# Reshaping a nanobody against ferrous iron transport protein A

The surface this nanobody covers on ferrous iron transport protein A from Neptunomonas centers on a loop bearing a tryptophan flanked by prolines. Beside it lie strands and a helix that offer hydrophobic side chains, with an arginine and a glutamate nearby.

Target sequence: MTLDSLARGQSRKIVDICGSGDFRQRLATLGILRGQVIQLSAVSPWGNPKVYQLGRQKICLRNEEAVCIQVADND

Starting nanobody: QLQLVESGGGLVQAGGSLRLSCTASGSADDMGWFRQGPGKEREFVAYITRYGGRAYYADSVKGRFTISRDNAKNTLYLQMNSLKSEDTAVYYCAAQKVTPYSLEDVWGKGTRVTVSS

Backbone model:
């Protein structure tokens, strides 16, 4: 599933990141890497962008960015 | 601190048209409109992205309302056509300031639109 599909408060492990090398490098600078656990923390009034929790850090992503981040299905 | 000032509200007959404006004190990322009708929760109307000008609408206003912006003037517009009594509400301008680590929502005071039958 893609990261933008998380419900508020859900946590999932990042399993893949698609897109250009520049985009992936930018995400890596923000700490968005395969194997990291990411949680939806807050949603803007019209649903885009959203704030995610990654470890101790909050990261704001647009839905157009989050759709490129694959997370593990719920078990 | 970013500030938003709405204008253009008023009384209009059903089927009529009205154009709302919202002037921001500085640049903003995405901007949009919400409204709150009598006895109702605030609801989304439309928003428009800073770059590319992509617009998004609530189903209830699609085809009747057009959102636009002039980034050089820091001004957001809402053209409202074919107005109905259910469009009666206080219309709020909203803007976002976004960084990689934070999201700040800024709201105007609102402008009243009354659609009479």
């Amino acid at each position: 599933m893609t990261l933008d599909s998380l419900a508020r408060g859900q946590s999932r492990k990042i399993v893949d990141i698609c897109g250009s090398g520049d985009f992936r490098q930018r995400l890596a600078t923000l700490g968005i890497l395969r194997g990291q656990v990411i949680q939806l923390s807050a949603v803007s009034p019209w649903g885009n962008p959203k704030v995610y929790q990654l470890g101790r850090q909050k990261i704001c992503l647009r839905n157009e960015e989050a759709v490129c981040i694959q997370v593990a299905d719920n078990d | 601190q970013l500030q938003l000032v709405e204008s253009g509200g008023g009384l209009v007959q059903a089927g009529g048209s009205l154009r709302l404006s919202c002037t921001a004190s500085g640049s903003a990322d995405d901007m949009g409109w919400f409204r709150q009708g009598p006895g109702k929760e605030r609801e989304f109307v439309a928003y428009i992205t800073r770059y590319g000008g992509r617009a998004y609408y609530a189903d209830s206003v699609k085809g009747r309302f057009t959102i636009s912006r002039d980034n050089a003037k820091n001004t957001l517009y809402l053209q409202m056509n074919s107005l109905k009594s259910e469009d009666t509400a206080v219309y709020y301008c909203a803007a976002q300031k976004v960084t990689p680590y934070s999201l700040e929502d800024v709201w105007g005071k609102g402008t009243r639109v009354t659609v009479s039958s």

Residues are numbered sequentially along each chain, not by an antibody scheme. Every structure and effect described here comes from a computed prediction of the interface, not from measurement.

At the start, binder residues D30, F34, F44, Y47, A94 and Q96 surround target W46, and D30 forms a salt bridge with target R62. The binder's third hypervariable loop, CDR3, lies across target S44, P45, P49 and V51, and its P100 makes a backbone hydrogen bond with target C60. Each trial alters the current lead, the best design so far, and changes are carried forward only if they improve on it.

## The tryptophan pocket and the adjoining strands

Trial 1 makes Y47S, just before CDR2, and the result is expected to be a weaker binder. The tyrosine ring rests against target W46, whereas the serine variant cannot be placed reliably on the target. Serine is probably too small to form that wall of the pocket.

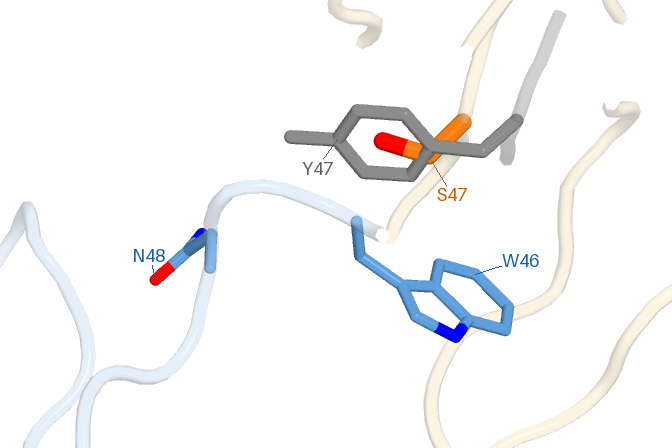
Y47S near target W46 and N48, with the old side chain in gray, the new one in orange and target residues in blue. Only one of the repeated predictions is pictured each time, with dashes for its possible hydrogen bonds; only those that persist from model to model count as bonds in the text.

Trial 2 combines L103Y+D105E in CDR3, giving a better predicted binder that becomes the current lead. Tyrosine keeps leucine's contacts with target S44, P49 and V51, reaches C60, and hydrogen-bonds to the backbone of V43. Glutamate lies against target P45 as aspartate did, and binder Y101 gains contact with target I59. The tyrosine's longer reach and hydroxyl offer a plausible explanation, but this trial cannot separate the two changes.

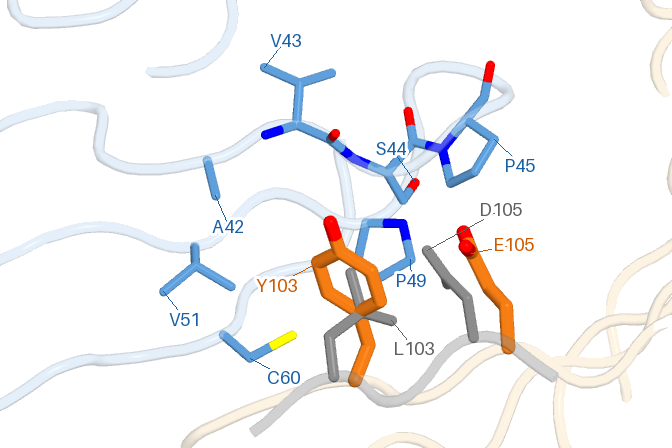
L103Y+D105E with target A42 through P45, P49, V51 and C60.

With Y101F, in the middle of CDR3, trial 3 yields a poorer predicted binder. Either ring touches target L30 and I59, so the local contacts do not explain why the hydroxyl matters. Farther away, binder F44 loses contact with target W46, which may reflect a shift in how the nanobody sits.

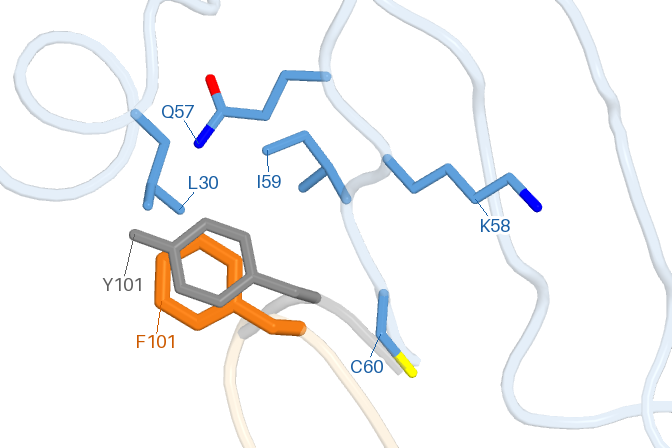
Y101F beside target L30 and Q57 through C60.

## Around the tryptophan and its charged rim

Trial 4 reverses a charge in CDR1 with D30K, and the design is expected to be a much weaker binder. Aspartate touches target W46 and pairs with R62; with lysine, no dependable binding arrangement emerges. A likely cause is that attraction to the arginine gives way to repulsion.

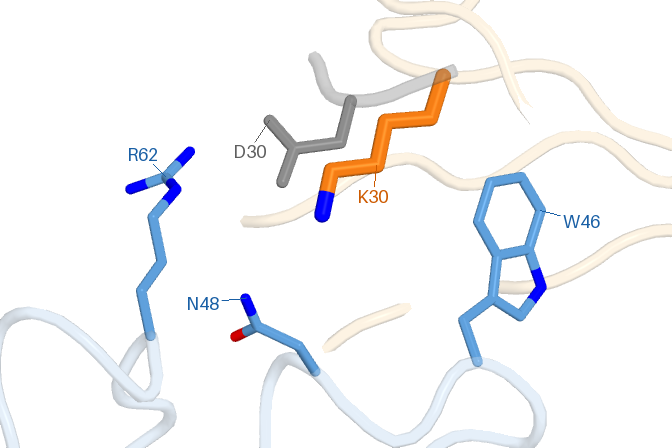
D30K with target W46, N48 and R62.

In trial 5, G32K, just after CDR1, leaves predicted binding about the same and is not kept. Glycine hardly reaches target W46, while lysine lies against it. Binder E105 also gains a hydrogen bond to that tryptophan, and binder Y103 meets target P45. However, binder F34 and F44 both lose the tryptophan, F34 loses target P45, and binder D30 comes close to the like-charged target E64. The gains and losses appear to cancel.

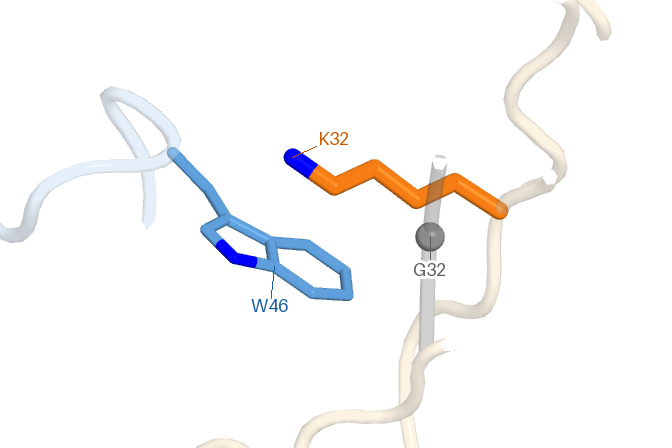
G32K next to target W46.

Y56T, on the strand following CDR2, makes a poorer predicted binder in trial 6. Tyrosine hydrogen-bonds to target E64, but threonine has no lasting contact with the target. Both carry a hydroxyl, yet threonine's is presumably too close to the backbone to span the gap.

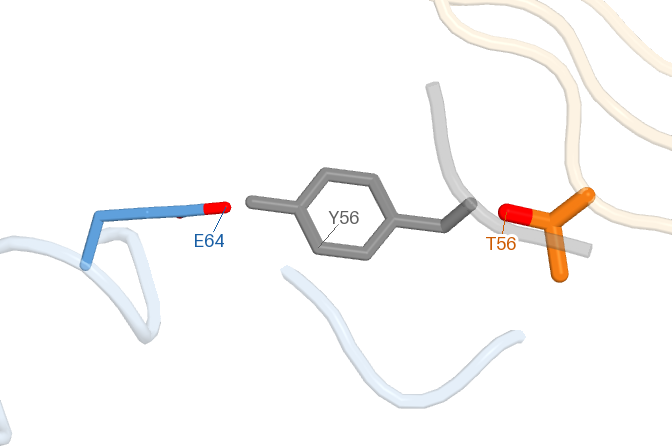
Y56T and target E64.

Trial 7 tries G32H, which is expected to be a far weaker binder. Where glycine only grazes target W46, the histidine variant has no reliably modelled position on the target. A rigid ring may be harder to fit beside the tryptophan than the flexible lysine tolerated in this same lead.

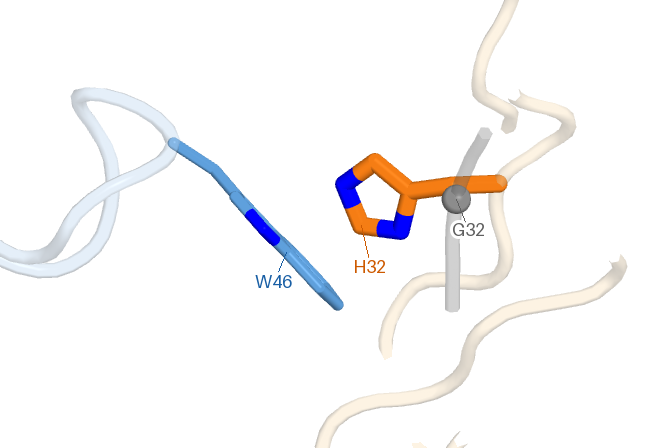
G32H next to target W46.

The change in trial 8, D30I, produces a poorer predicted binder. Isoleucine still touches target W46 and adds N48, but cannot form the salt bridge with R62. Hydrogen bonds from binder Y47 to target N48, and from binder Q96 to its backbone, also disappear. Hydrophobic contact seems an inadequate substitute for this polar network.

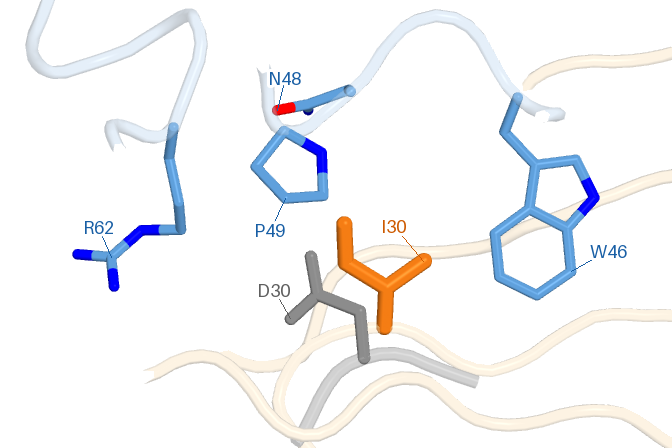
D30I among target W46, N48, P49 and R62.

## Where CDR3 meets the target

Trial 9 introduces Y101W, and a weaker binder is expected. Tyrosine sits against target L30 and I59, while the tryptophan variant gives no trustworthy model of the complex. The larger ring may not fit. Since the smaller phenylalanine also falls short, aromatic character alone does not seem sufficient here.

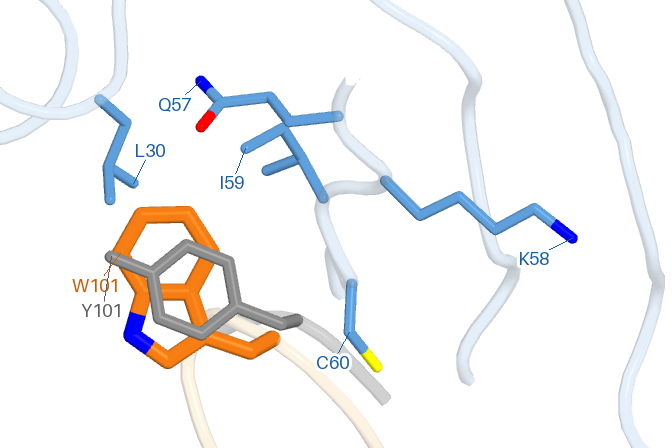
Y101W beside target L30 and Q57 through C60.

V98I, in trial 10, gives a better predicted binder and joins L103Y+D105E in the current lead. Valine and isoleucine both rest on target P49, so no new partner accounts for the gain. Isoleucine keeps valine's branched shape and adds a carbon, which may cover the proline ring more snugly.

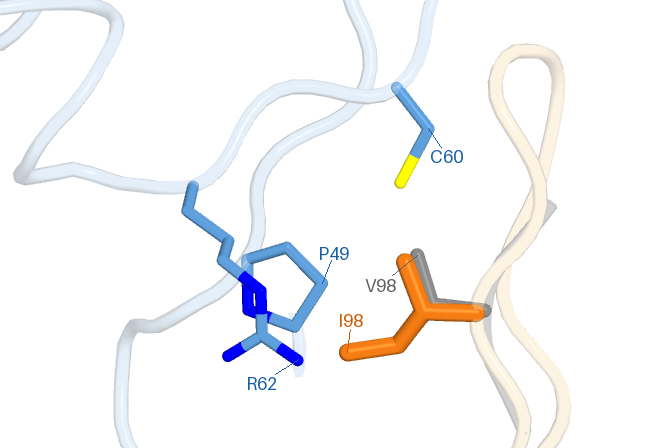
V98I with target P49, C60 and R62.

Trial 11 restores a starting residue through Y103L, and this is expected to be a weaker binder. Leucine retains target S44, P49 and V51 but gives up C60 and the hydrogen bond to the V43 backbone. Binder Q96 also loses its hydrogen bond to target S44. Because binder E105 stays in place, the comparison isolates a benefit of the tyrosine in this lead.

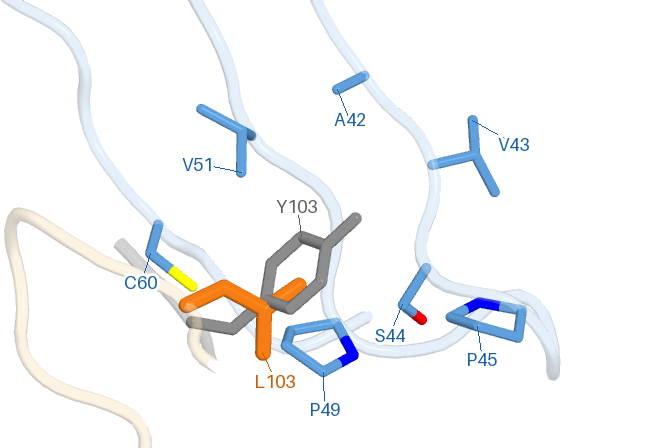
Y103L with target A42 through P45, P49, V51 and C60.

For Y103W, trial 12 predicts essentially unchanged binding, so tyrosine stays. Tryptophan keeps the same packing partners and also spreads over target A42, V43 and K50, but lacks the hydrogen bond to the V43 backbone. The broader surface may simply offset the lost polar interaction. Touching more of the target does not necessarily improve a design.

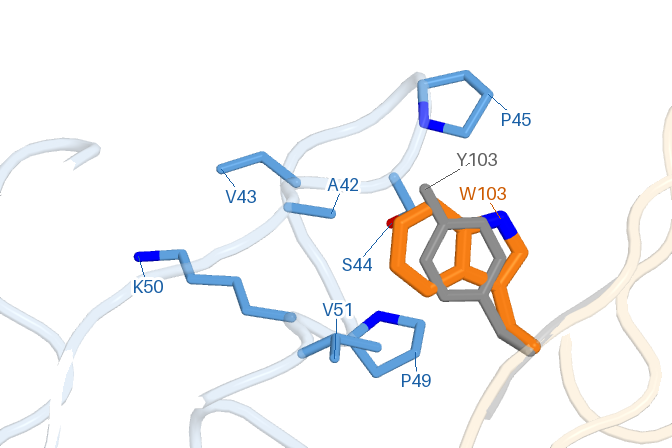
Y103W with target A42 through P45 and P49 through V51.

Trial 13 places Q96L near the start of CDR3; the design is expected to be a stronger binder and becomes the current lead. Glutamine touches target W46 and hydrogen-bonds to S44 and the backbone of N48. Leucine gives up those bonds and lies against both target P45 and W46. A nonpolar side chain may suit these rings better, since burying an amide costs interactions with water that its hydrogen bonds must repay.

The surroundings adjust too, and may contribute. Binder D30 regains contact with target W46, and binder P100 leaves target L30. Binder Y103 trades target P49 and C60 for packing against V43 and a hydrogen bond to the S44 backbone.

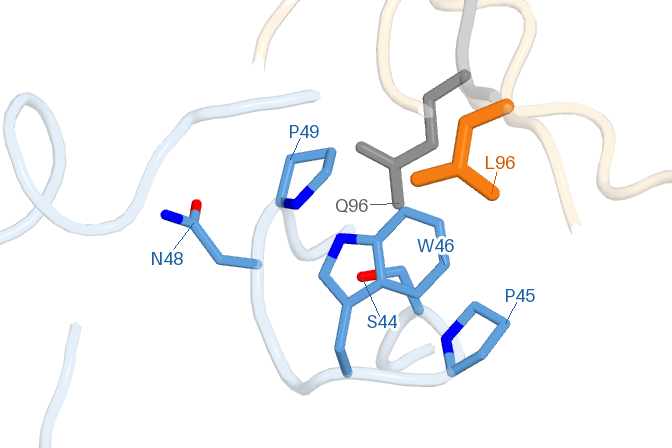
Q96L with target S44, P45, W46, N48 and P49.

## Across the pocket and its flanks

Trial 14 pairs D30W+Y101D and gives a much poorer predicted binder. Tryptophan contacts target W46, N48, P49 and R62, but the salt bridge is gone. The new aspartate touches target K58 in place of the tyrosine's partner L30, and binder L96 loses target P45. Either change could be responsible, as both positions have already proved sensitive.

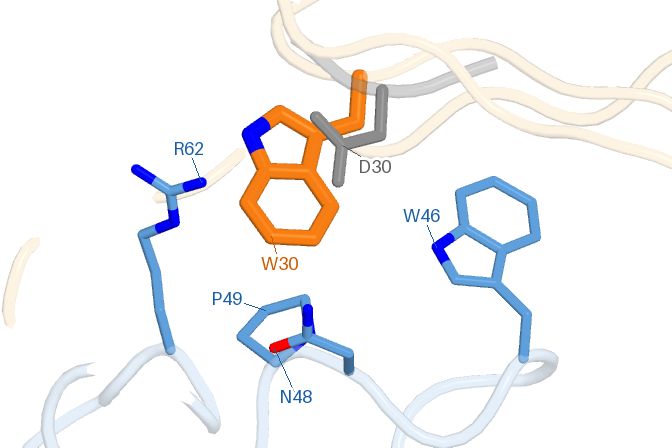
D30W among target W46, N48, P49 and R62.

With Y103L+E105T in trial 15, the design is expected to bind about as well as the current lead, and neither change is adopted. Leucine keeps target S44 and V51 but loses the packing against V43 and the tyrosine's hydrogen bonds to the target backbone. Threonine touches target P45 as glutamate did, and binder L96 picks up target S44. Y103L alone was costly in trial 11, so either the threonine compensates or Q96L has made the tyrosine less important.

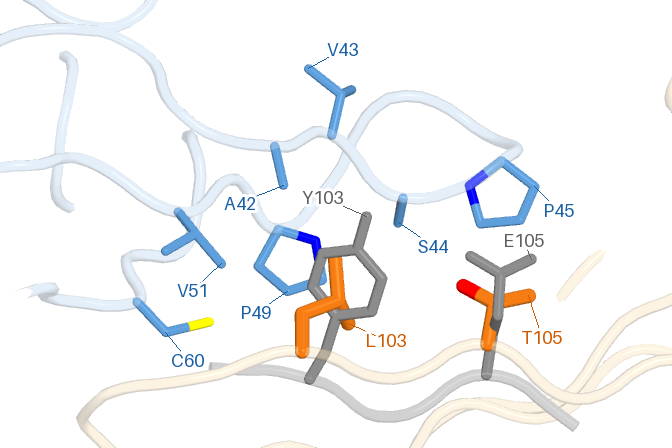
Y103L+E105T with target A42 through P45, P49, V51 and C60.

Trial 16 tests Y56V, which is neither a better nor a poorer predicted binder and is set aside. In this lead the tyrosine only brushes target E64. Valine makes no persistent contact, but binder R54 forms a salt bridge with that glutamate. The contrast with Y56T may arise because there is now no tyrosine hydrogen bond to lose, or because the arginine fills in.

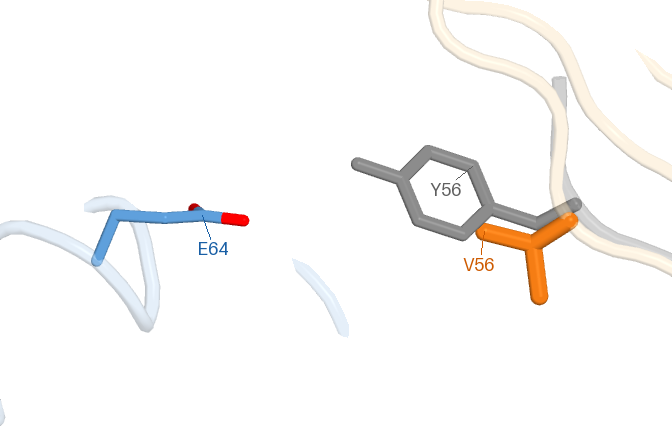
Y56V and target E64.

T99A+Y101G trims two CDR3 side chains in trial 17, and the outcome is a poorer predicted binder. Alanine, like threonine, scarcely meets target C60. Glycine loses the tyrosine's packing against target L30 and only skims V51, K58, I59 and C60. The missing ring and a more flexible loop are plausible causes, although neither change is tested alone.

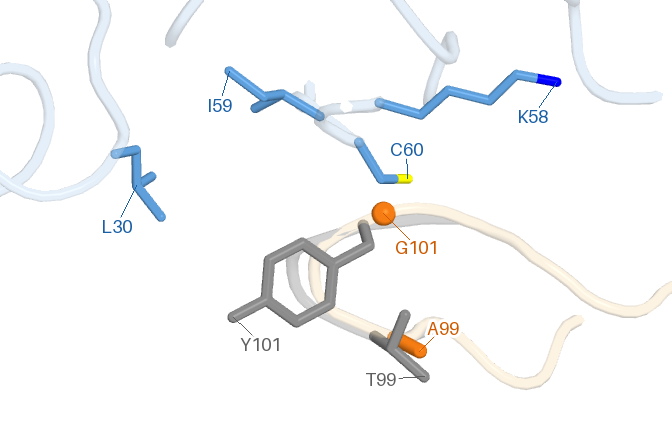
T99A+Y101G beside target L30, K58, I59 and C60.

Trial 18 applies G32K to the current lead, and the result is expected to be a far weaker binder. Lysine again presses against target W46, which glycine hardly touches. Binder D30 and F34 lose that tryptophan and F34 also loses target P45, although binder Y103 gains target P45, P49 and C60. The same change was neutral in trial 5, before V98I and Q96L. Perhaps the pocket, now lined by leucine, is less able to rearrange around a lysine.

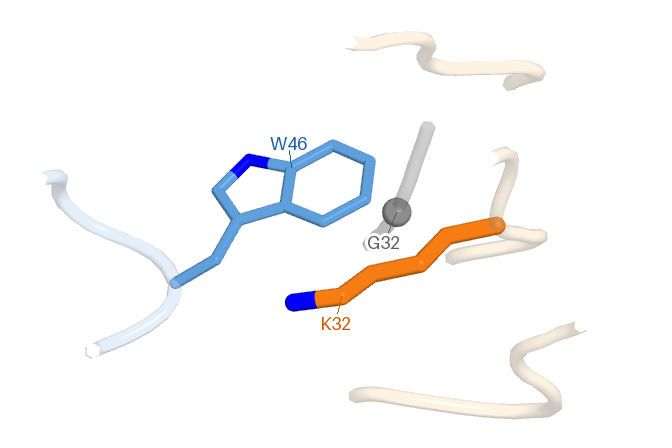
G32K alongside target W46.

## What the target wants from a binder

The best design is the one from trial 13, carrying Q96L+V98I+L103Y+D105E. It is expected to be a much stronger binder than the starting nanobody, and its interface is modelled with confidence.

Final nanobody: QLQLVESGGGLVQAGGSLRLSCTASGSADDMGWFRQGPGKEREFVAYITRYGGRAYYADSVKGRFTISRDNAKNTLYLQMNSLKSEDTAVYYCAALKITPYSYEEVWGKGTRVTVSS

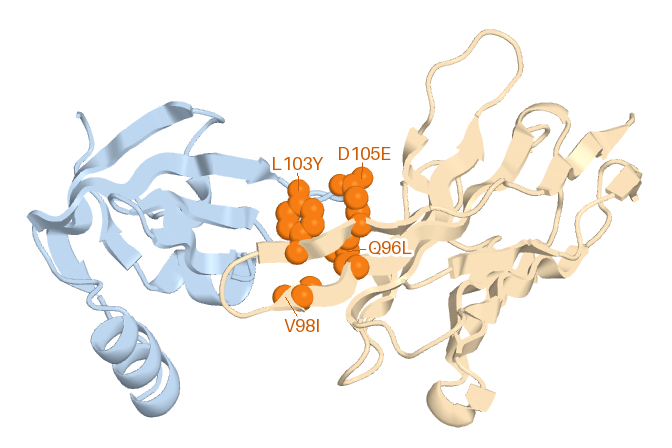
The whole final complex, with the target in pale blue, the binder in pale orange and the side chains of Q96L+V98I+L103Y+D105E as orange spheres.

The predictions favor a largely aromatic and nonpolar pocket for target W46, built from binder F34, F44, Y47, A94 and L96. They favor keeping glycine at binder position 32, where added bulk is at best neutral, and aspartate at position 30 to pair with target R62.

Along CDR3, they prefer leucine at 96 against target P45 and W46, isoleucine at 98 against target P49, and tyrosine at 101 against target L30. Binder P100 retains its backbone hydrogen bond to target C60, while binder E105 and W107 cover target P45. Binder position 103 suits a tyrosine that hydrogen-bonds to the target backbone, though tryptophan does about as well, as does leucine alongside L96 and T105.

The changes to avoid, by these predictions, are those that remove the salt bridge at binder D30, crowd position 32, strip the ring from Y47 or replace Y101. A change tolerated in one lead needs checking again once its neighbors have changed.